# Antibody substitutions against a Streptomyces resolvase/invertase-type protein

The target was a resolvase/invertase-type recombinase catalytic domain-containing protein from Streptomyces.

Target sequence, possibly a single domain: MNDSLWGRLSAEGQQEVDRLIAAGRNVQAILVMRECATGLKPGIHECVDLLDWRFIALRQASDER

Starting Fv, numbered sequentially along the heavy (H:) and light (L:) chains: VH: QVQLVQSGAEVKKPGASVKVSCKASGYTFTFHLTHWVRQAPGQGLEWMGRIVFKKGITKYAPRLQDRVTMTRDTSTSTVYMELSSLRSEDTAVYYCARWDYDDDDIYYSKIYWGQGTTVTVSS VL: DVVMTQSPLSLPVTLGQPASISCKSSQSLLLSDGINLLNWFQQRPGQSPRRLIYKASNRDSGVPDRFSGSGSGTDFTLKISRVEAEDVGVYYCMQSILLPRTFGQGTRLEIK

Co-folded model of the target and the binder:
């Protein structure tokens, strides 16, 4: 589900998406997903779903620290 | 408002390399990327690859990926395209095309084109 | 790769008359969003290309309203309602749904 688009990003792309989400730059994070993912350009719905998943994951990681 | 200026024409022998620069004037802090497109004499447009400016994330056309390298210099707002092992078939005008995305409309981008760089490969 | 096929490749037109250019893709350009990732470019003699249409039907900034795009999926059309002398050049469709980006062969529009 969430890992199909995530796995289509390189490690560098994944790091940039997380950085942008953490900085509150949601539109730019979606642009990285759309322009850098392999295969068919992901639709906005897919990107928003991934963004929501990563936002939650990043908050959980911060809380565990 | 953004202008792209490419480096000047080049004449090369087969087997050499060429490196074309594309310098932007005007600054934007939005997401942007640069495509390289070439056009052989009397022929159509061929996509060569693109580079995402901020992180340098590249993708190349499969037919060229062994010979093309795209880089950027963030301090000078310049992107570079290098093509190695040149052949006569590489004779073309090489264009950079920059896509600037606005934070307010994810579906729209402004496109800026360089003036083109003629590369002639002759024996 | 997505193959883009234009027709006609040569299009002589009388000034003031309409022109129509077809572009067909080897696979659908329609995203799950309902957006078609099809662009039209114009290249006037001796100039860099310029985008006319994006998302199949949206005119780019500064493009006259005599240009219009239509179509969906695999079948797209660029129309010029009244051809003017400045419209001479080569027109290309380009898909942006997959890498590599691919262009049609080009349609050369000329005044007869």
């Amino acid at each position: 589900m969430n890992d199909s688009l995530w796995g289509r990003l390189s490690a560098e792309g994944q790091q940039e998406v997380d950085r942008l989400i953490a900085a509150g730059r949601n539109v730019q994070a979606i642009l990285v997903m759309r322009e850098c993912a392999t295969g068919l350009k992901p639709g906005i719905h897919e990107c928003v779903d991934l963004l929501d998943w990563r936002f939650i994951a990043l908050r959980q990681a911060s809380d565990e620290r | 408002q953004v202008q792209l200026v490419q480096s000047g024409a080049e004449v090369k022998k087969p087997g050499a390399s060429v490196k074309v620069s594309c310098k932007a004037s005007g600054y934007t802090f939005t997401f942007h990327l640069t495509h390289w497109v070439r056009q052989a004499p009397g022929q159509g447009l061929e996509w060569m690859g693109r580079i995402v400016f901020k992180k340098g994330i590249t993708k190349y056309a499969p037919r060229l990926q062994d010979r093309v390298t795209m880089t950027r210099d963030t301090s000078t707002s310049t992107v570079y395209m290098e093509l190695s092992s040149l052949r006569s078939e590489d004779t073309a005008v090489y264009y950079c095309a920059r896509w600037d995305y606005d934070d307010d409309d994810i579906y729209y981008s402004k496109i800026y084109w360089g003036q083109g760089t003629t590369v002639t490969v002759s024996s | 790769d997505v193959v883009m096929t234009q027709s006609p490749l040569s299009l002589p037109v009388t000034l003031g008359q309409p022109a129509s250019i077809s572009c067909k893709s080897s696979q659908s350009l329609l995203l799950s969003d309902g957006i078609n990732l099809l662009n039209w470019f114009q290249q006037r003699p001796g100039q860099s290309p310029r985008r006319l249409i994006y998302k199949a039907s949206n005119r780019d900034s500064g493009v006259p309203d005599r240009f219009s795009g239509s179509g969906s999926g695999t079948d797209f059309t660029l129309k010029i309602s009244r051809v003017e002398a400045e419209d001479v050049g080569v027109y290309y469709c380009m898909q942006s749904i997959l890498l590599p980006r691919t262009f049609g062969q080009g349609t050369r529009l000329e005044i007869k």

None of these binders was made or assayed, so every structure and binding effect here is a prediction.

## The light-chain loops and CDR-H2

The first candidate carried L:Leu31→Phe in CDR-L1, where the leucine had only grazed the target's Arg34 and Lys41 (target residues take no prefix). Adding this substitution was predicted to make binding weaker. No reliable pose emerged, though a larger nonpolar group may have been a poor partner for these basic residues. The starting design remained the template, meaning the best design so far and the base for the next candidate.

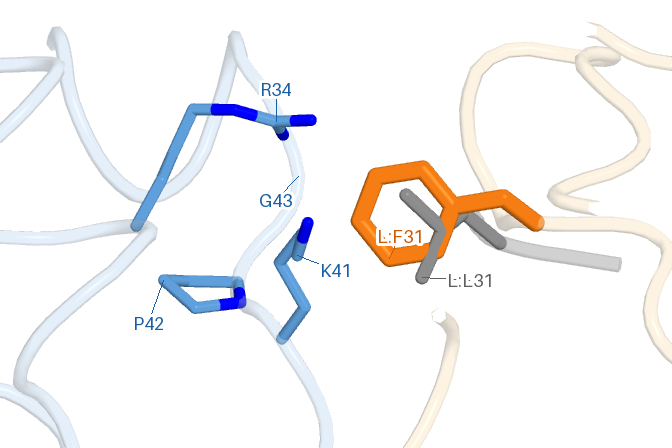
L:Leu31→Phe, with the old side chain in gray, the new one in orange, and target residues Arg34, Lys41, Pro42 and Gly43 in blue. Here and below, any dashes link polar atoms that lie close in one sampled model; the text follows the consensus of the predictions, so the two can differ.

The next candidate paired H:Lys55→Phe in CDR-H2 with L:Ile97→Leu in CDR-L3. The lysine had rested against Glu16, while the isoleucine had lain against Leu40 and shared a backbone-to-backbone hydrogen bond with Lys41. Against this target, the pair was computed to be strongly unfavorable and was dropped. Without a trustworthy structure, the loss could not be assigned to either substitution.

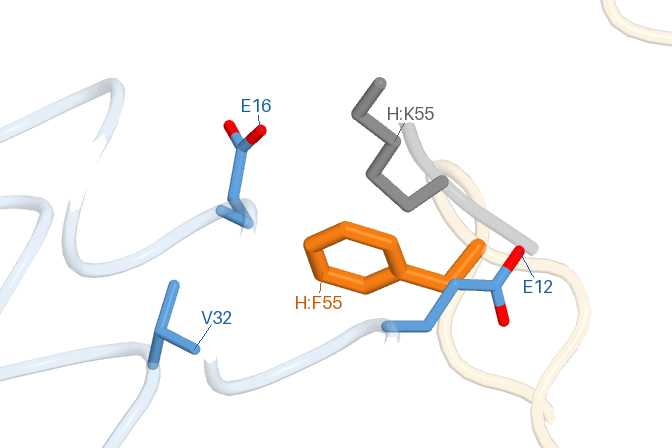
H:Lys55→Phe beside target residues Glu12, Glu16 and Val32.

H:Arg50→Tyr in CDR-H2 came with L:Asp33→Leu in CDR-L1. The arginine had hydrogen-bonded to the backbone of Glu35. The aspartate had formed a salt bridge with Arg34, contacted Gly43 and Ile44, and hydrogen-bonded to the Ile44 backbone. Predicted binding by this variant trailed far behind the template's. Its pose was uncertain, but leucine can form neither a salt bridge nor a side-chain hydrogen bond, and tyrosine lacks arginine's charge, so lost polar pairing was a plausible cause.

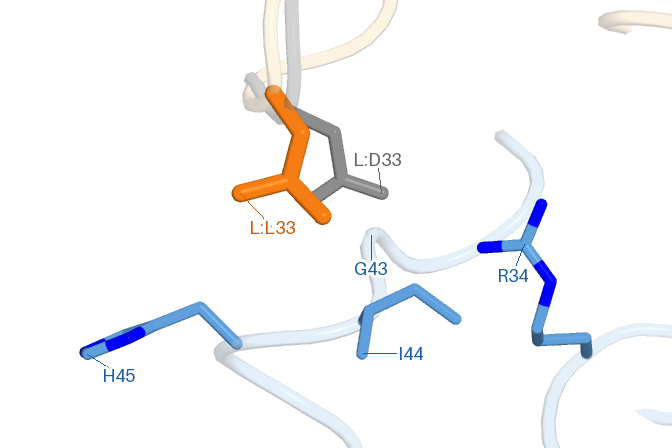
L:Asp33→Leu laid onto the template's pose, with target residues Arg34, Gly43, Ile44 and His45.

H:Lys55→Gly removed the side chain that had leaned on Glu16. Due to this substitution, the modelled interaction was reinforced, and the candidate became the template. The glycine only brushed Glu16, but H:Ile57 now settled against that residue, while H:Phe31 lost its contact with Glu35. Removing a lysine beside a glutamate would not usually be expected to help. Perhaps glycine's backbone freedom let CDR-H2 sit more comfortably against the target helix.

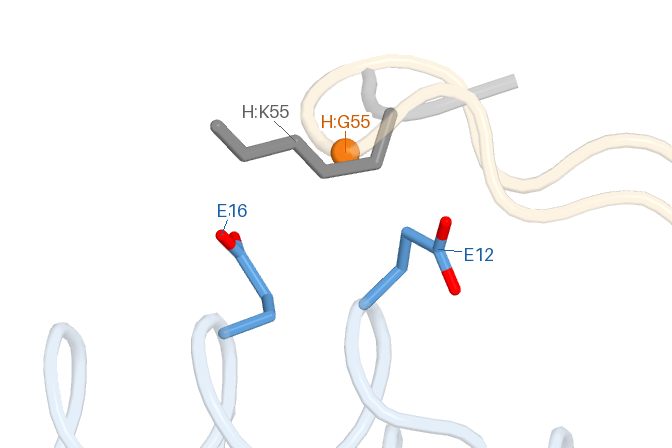
H:Lys55→Gly near target residues Glu12 and Glu16.

## CDR-L3 and the heavy-chain loops

H:Phe31→Thr in CDR-H1 was combined with L:Gln27→Tyr in CDR-L1. The phenylalanine had covered Gln28, Leu31 and Val32 on a target helix, whereas the glutamine had scarcely reached Leu40. Adding both was expected to make binding much weaker, so neither was kept. The variant could not be placed with confidence. Threonine would probably cover less of that largely nonpolar patch, although the tyrosine may also have contributed.

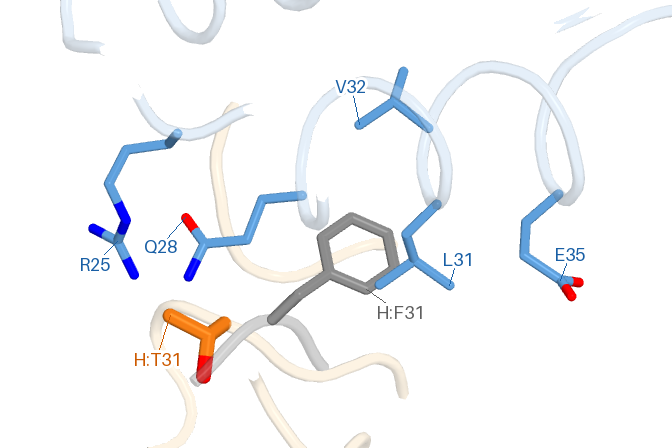
H:Phe31→Thr with target residues Arg25, Gln28, Leu31, Val32 and Glu35.

L:Ile97→Tyr changed the residue that had sat against Leu40 and bonded to the Lys41 backbone. The prediction for this substitution was strongly unfavorable, and no dependable pose came with it. A backbone hydrogen bond needs no particular side chain, but it does need close approach, and a bulky ring may have held the two loops apart.

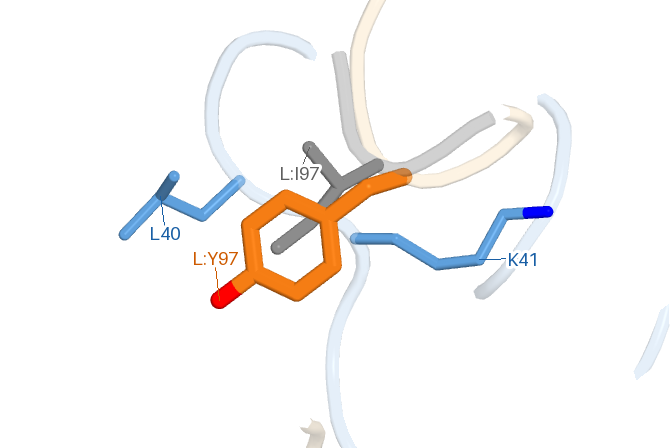
L:Ile97→Tyr next to target residues Leu40 and Lys41.

Further along CDR-L3, L:Arg101→Tyr replaced an arginine that had formed a salt bridge with Glu35 while lying near the similarly charged Lys41. Computed binding by this variant fell far short of the template's. Its geometry was unresolved, but the result suggested that pairing with Glu35 was worth more than relieving any repulsion from Lys41.

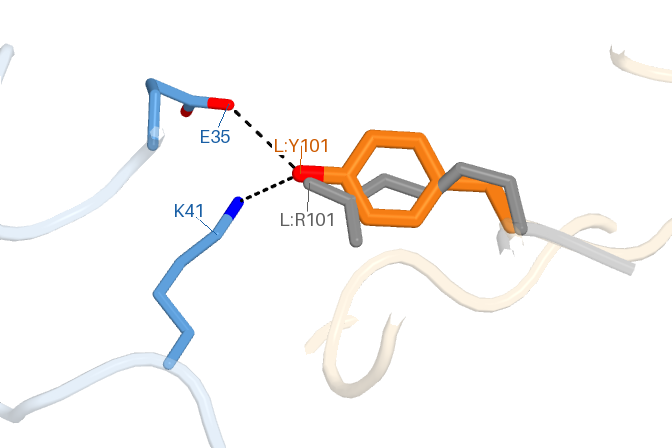
L:Arg101→Tyr with target residues Glu35 and Lys41.

In CDR-H2, H:Arg50→Val accompanied H:Ile57→Phe. The arginine had bonded to the Glu35 backbone, and the isoleucine had touched Glu12, Glu16 and Cys36. Due to this pair, the predicted interaction was undermined, and the template stood. The valine made no steady contact with the target. The phenylalanine met Glu12, Gly13 and Glu16 but not Cys36, and elsewhere L:Ser96 gained a backbone hydrogen bond to Lys41. These new contacts apparently did not make up for those lost at Glu35 and Cys36.

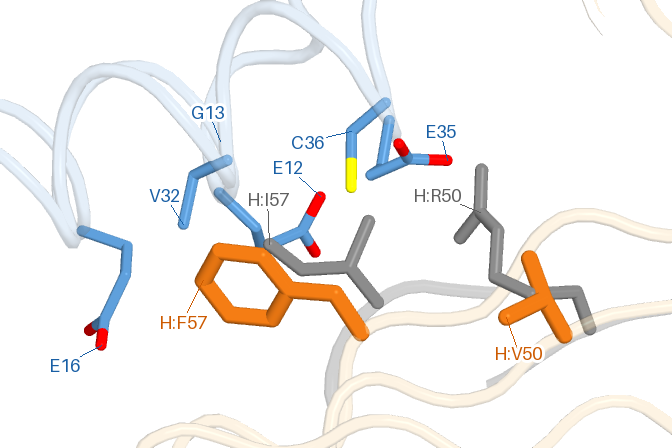
H:Ile57→Phe and H:Arg50→Val among target residues Glu12, Gly13, Glu16, Val32, Glu35 and Cys36.

L:Ile97→Leu was then tried with L:Leu98→Tyr. Both original residues had pressed against Leu40, with L:Ile97 also bonding to the Lys41 backbone and L:Leu98 reaching Gly39. Adding these substitutions was predicted to weaken binding. No convincing pose was available, but both candidates containing L:Leu97 had now lost ground. That hinted that side-chain branching mattered here, though the leucine was never tried alone.

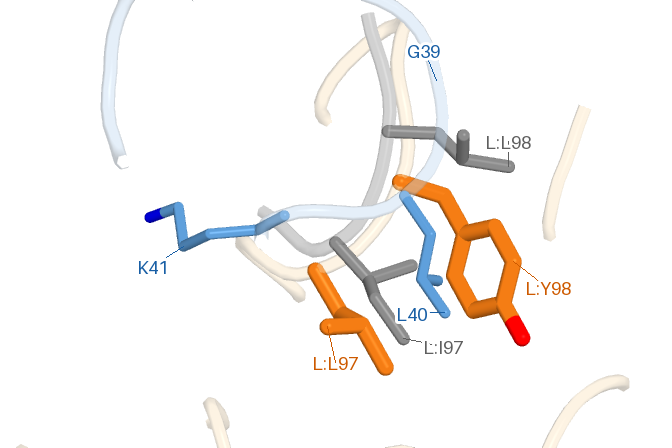
L:Ile97→Leu and L:Leu98→Tyr beside target residues Gly39, Leu40 and Lys41.

H:Phe31→Ile put a branched aliphatic group in place of the ring that had spanned Gln28, Leu31 and Val32. Its computed effect on target binding was unfavorable. The new contacts could not be established, but hydrophobicity alone seemed insufficient, perhaps because isoleucine lacks the reach and flat face of phenylalanine.

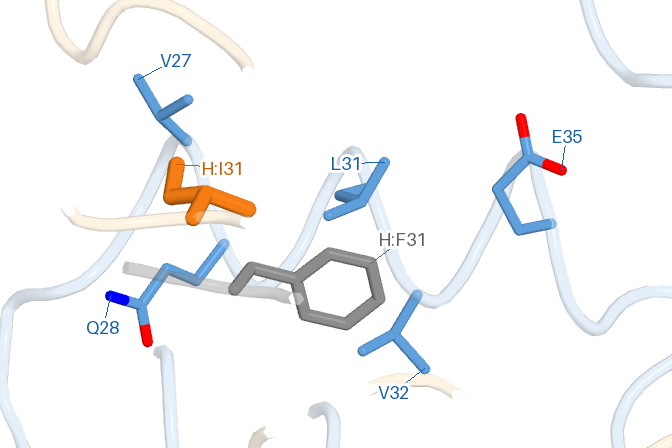
H:Phe31→Ile with target residues Val27, Gln28, Leu31, Val32 and Glu35.

Another candidate joined H:Arg50→Asn to L:Ile97→Phe, altering the residue bonded to the Glu35 backbone and the one nestled against Leu40 and Lys41. Modelled binding by this variant lagged far behind the template's, with no reliable structure to inspect. Asparagine may have been too short to reach Glu35, and phenylalanine may have crowded the target loop, as proposed for tyrosine at the same position.

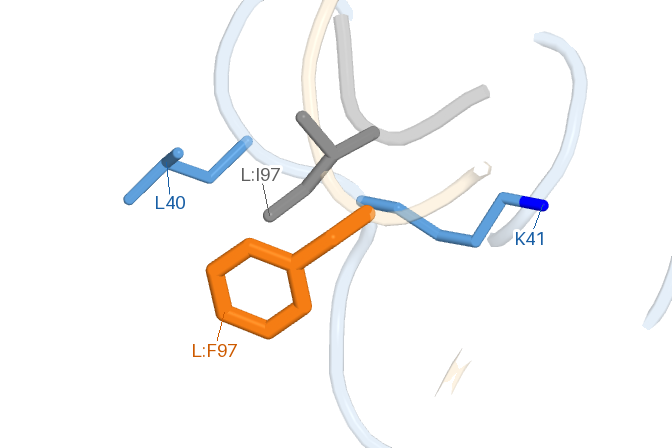
L:Ile97→Phe near target residues Leu40 and Lys41.

H:Phe31→Pro again replaced the ring lying over Gln28, Leu31 and Val32. Due to the proline, the interaction was predicted to be severely undermined. The pose was in doubt, but proline offers less surface and restricts the backbone, so it may have reshaped CDR-H1 as well as uncovering the patch.

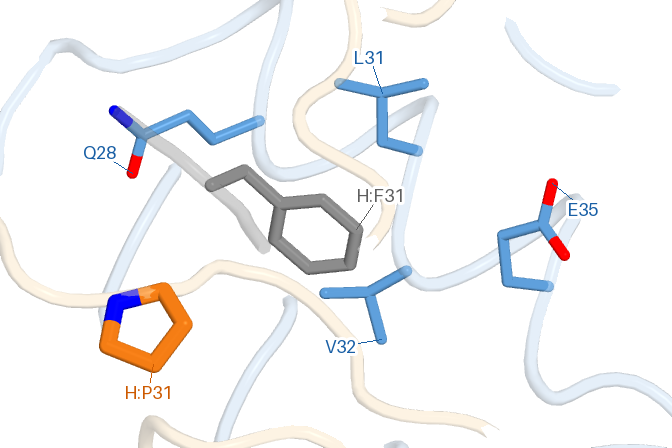
H:Phe31→Pro laid onto the template's pose, with target residues Gln28, Leu31, Val32 and Glu35.

H:Asp102→Gly in CDR-H3 was paired with L:Arg101→Gly. The aspartate had only skimmed Val27, while the arginine had held its salt bridge to Glu35 close to Lys41. Adding both glycines was expected to make binding far weaker, and the template was unchanged. No credible pose was found. Loss of the salt bridge would fit both this result and that of L:Arg101→Tyr, although extra loop flexibility could also have hurt.

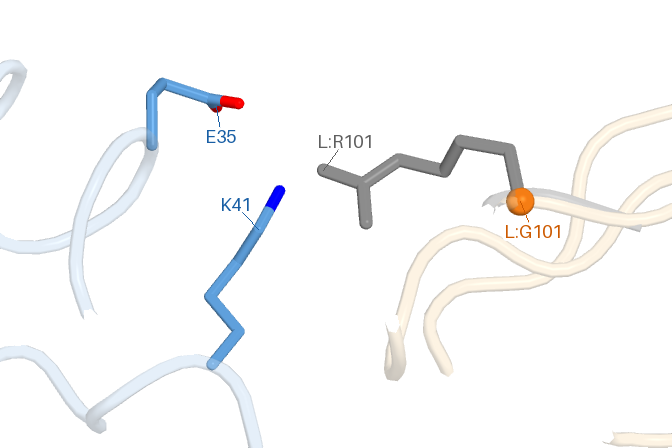
L:Arg101→Gly laid onto the template's pose, with target residues Glu35 and Lys41.

## CDR-L1, CDR-H1 and CDR-H2

L:Ser32→Tyr enlarged a CDR-L1 residue that had made only glancing contact with His45. The substitution had essentially no predicted effect on binding and was not carried forward. The tyrosine did rest against His45, so added contact alone did not explain the outcome. The position may simply have had room for a ring without rewarding one.

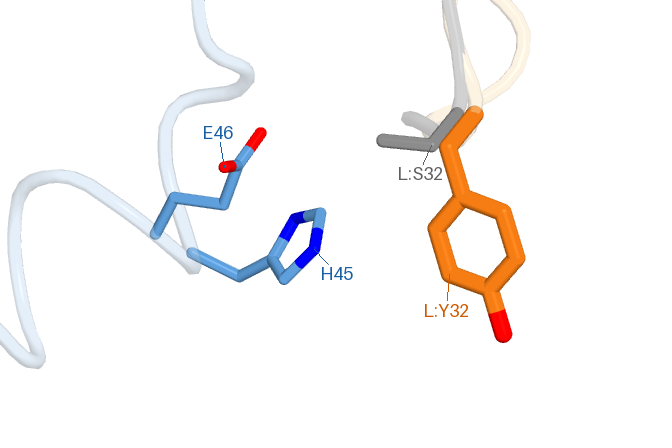
L:Ser32→Tyr beside target residues His45 and Glu46.

H:Thr30→Asp in CDR-H1 came with H:Lys54→Ser in CDR-H2. The threonine had made no lasting target contact, and in the template the lysine lay near the positively charged Arg25. Predicted binding by this variant surpassed that of the template, which it replaced. H:Asp30 formed a salt bridge with Arg25, and H:Ser54 hydrogen-bonded to Glu16 and Arg19. A better charge match to the target's arginines was the likely reason, though the share owed to each substitution was unknown.

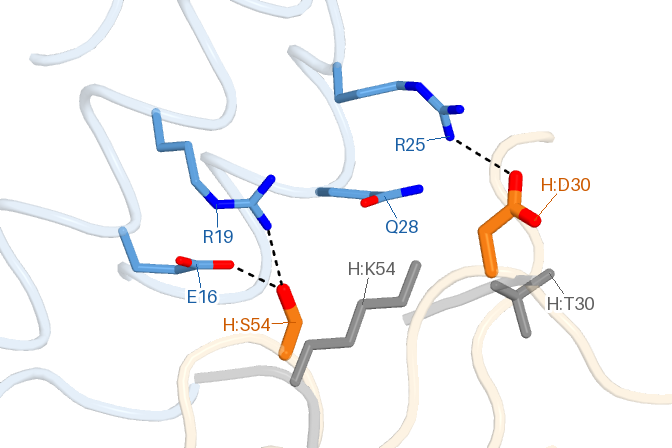
H:Lys54→Ser and H:Thr30→Asp with target residues Glu16, Arg19, Arg25 and Gln28.

On that template, H:Leu33→Phe in CDR-H1 was combined with L:Leu31→Asp in CDR-L1. The heavy-chain leucine had lain against Glu35 and the light-chain leucine against Lys41. Due to this pair, the computed interaction was reinforced, and both were kept. H:Phe33 reached the target's Leu31 as well as Glu35, and L:Asp31 formed a salt bridge with Arg34. Elsewhere, H:Arg50 gained close contact and a salt bridge with Glu35, H:Ile106 met Ile30, and H:Tyr101 lost its hydrogen bond to Glu35. Fuller coverage of the helix and an acidic partner for Arg34 may both have helped, but neither substitution was tried separately.

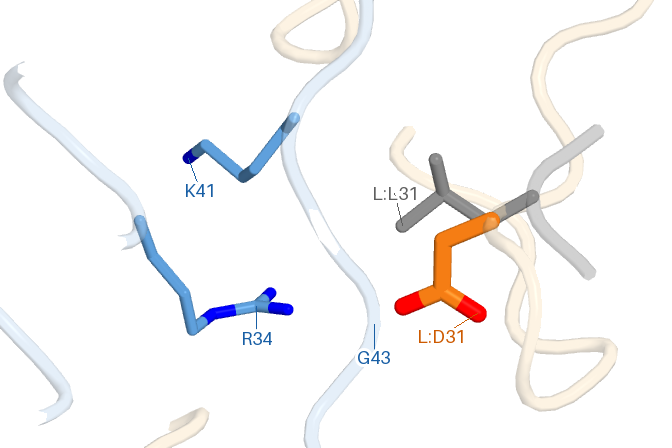
L:Leu31→Asp near target residues Arg34, Lys41 and Gly43.

## The whole interface

That last candidate was the best overall and was predicted to bind far better than the starting Fv, with a confidently modelled interface. It carried H:Thr30→Asp, H:Leu33→Phe, H:Lys54→Ser, H:Lys55→Gly and L:Leu31→Asp.

Final sequence: VH: QVQLVQSGAEVKKPGASVKVSCKASGYTFDFHFTHWVRQAPGQGLEWMGRIVFSGGITKYAPRLQDRVTMTRDTSTSTVYMELSSLRSEDTAVYYCARWDYDDDDIYYSKIYWGQGTTVTVSS VL: DVVMTQSPLSLPVTLGQPASISCKSSQSLLDSDGINLLNWFQQRPGQSPRRLIYKASNRDSGVPDRFSGSGSGTDFTLKISRVEAEDVGVYYCMQSILLPRTFGQGTRLEIK

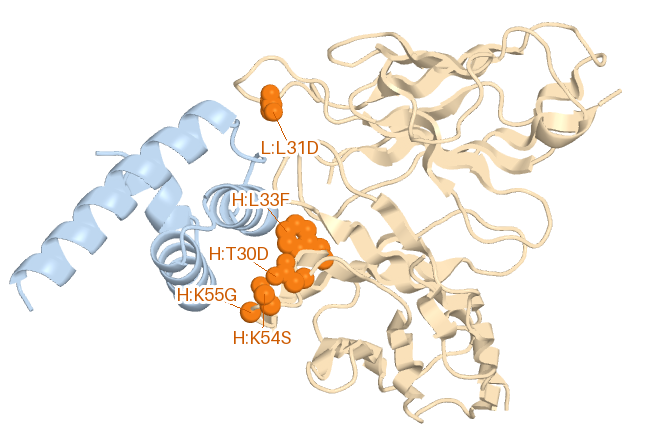
The whole final complex, with the target in pale blue, the binder in pale orange, and side chains that differ from the start as orange spheres.

The predictions favored nonpolar cover for the target helix bearing Ile30, Leu31 and Val32. H:Phe31 outperformed every replacement tried and was joined there by H:Phe33, H:Tyr101 and H:Ile106, although the last two were never varied. At the target loop from Gly39 to Lys41, the preference was for aliphatic L:Ile97 and L:Leu98, with the backbone hydrogen bond to Lys41 intact.

Around those patches, the favored designs matched the target's charges. H:Arg50 and L:Arg101 faced Glu35, while H:Asp30 and L:Asp31 faced Arg25 and Arg34, respectively. L:Asp33 ended up hydrogen-bonding to Ile44 and His45, and small residues, H:Ser54 and H:Gly55, suited the surface near Glu16. Several of these preferences rested on paired substitutions and were correspondingly less certain.

The predictions argued against aromatic rings in place of L:Ile97 or L:Leu31, smaller side chains in place of H:Phe31, and removal of either arginine facing Glu35.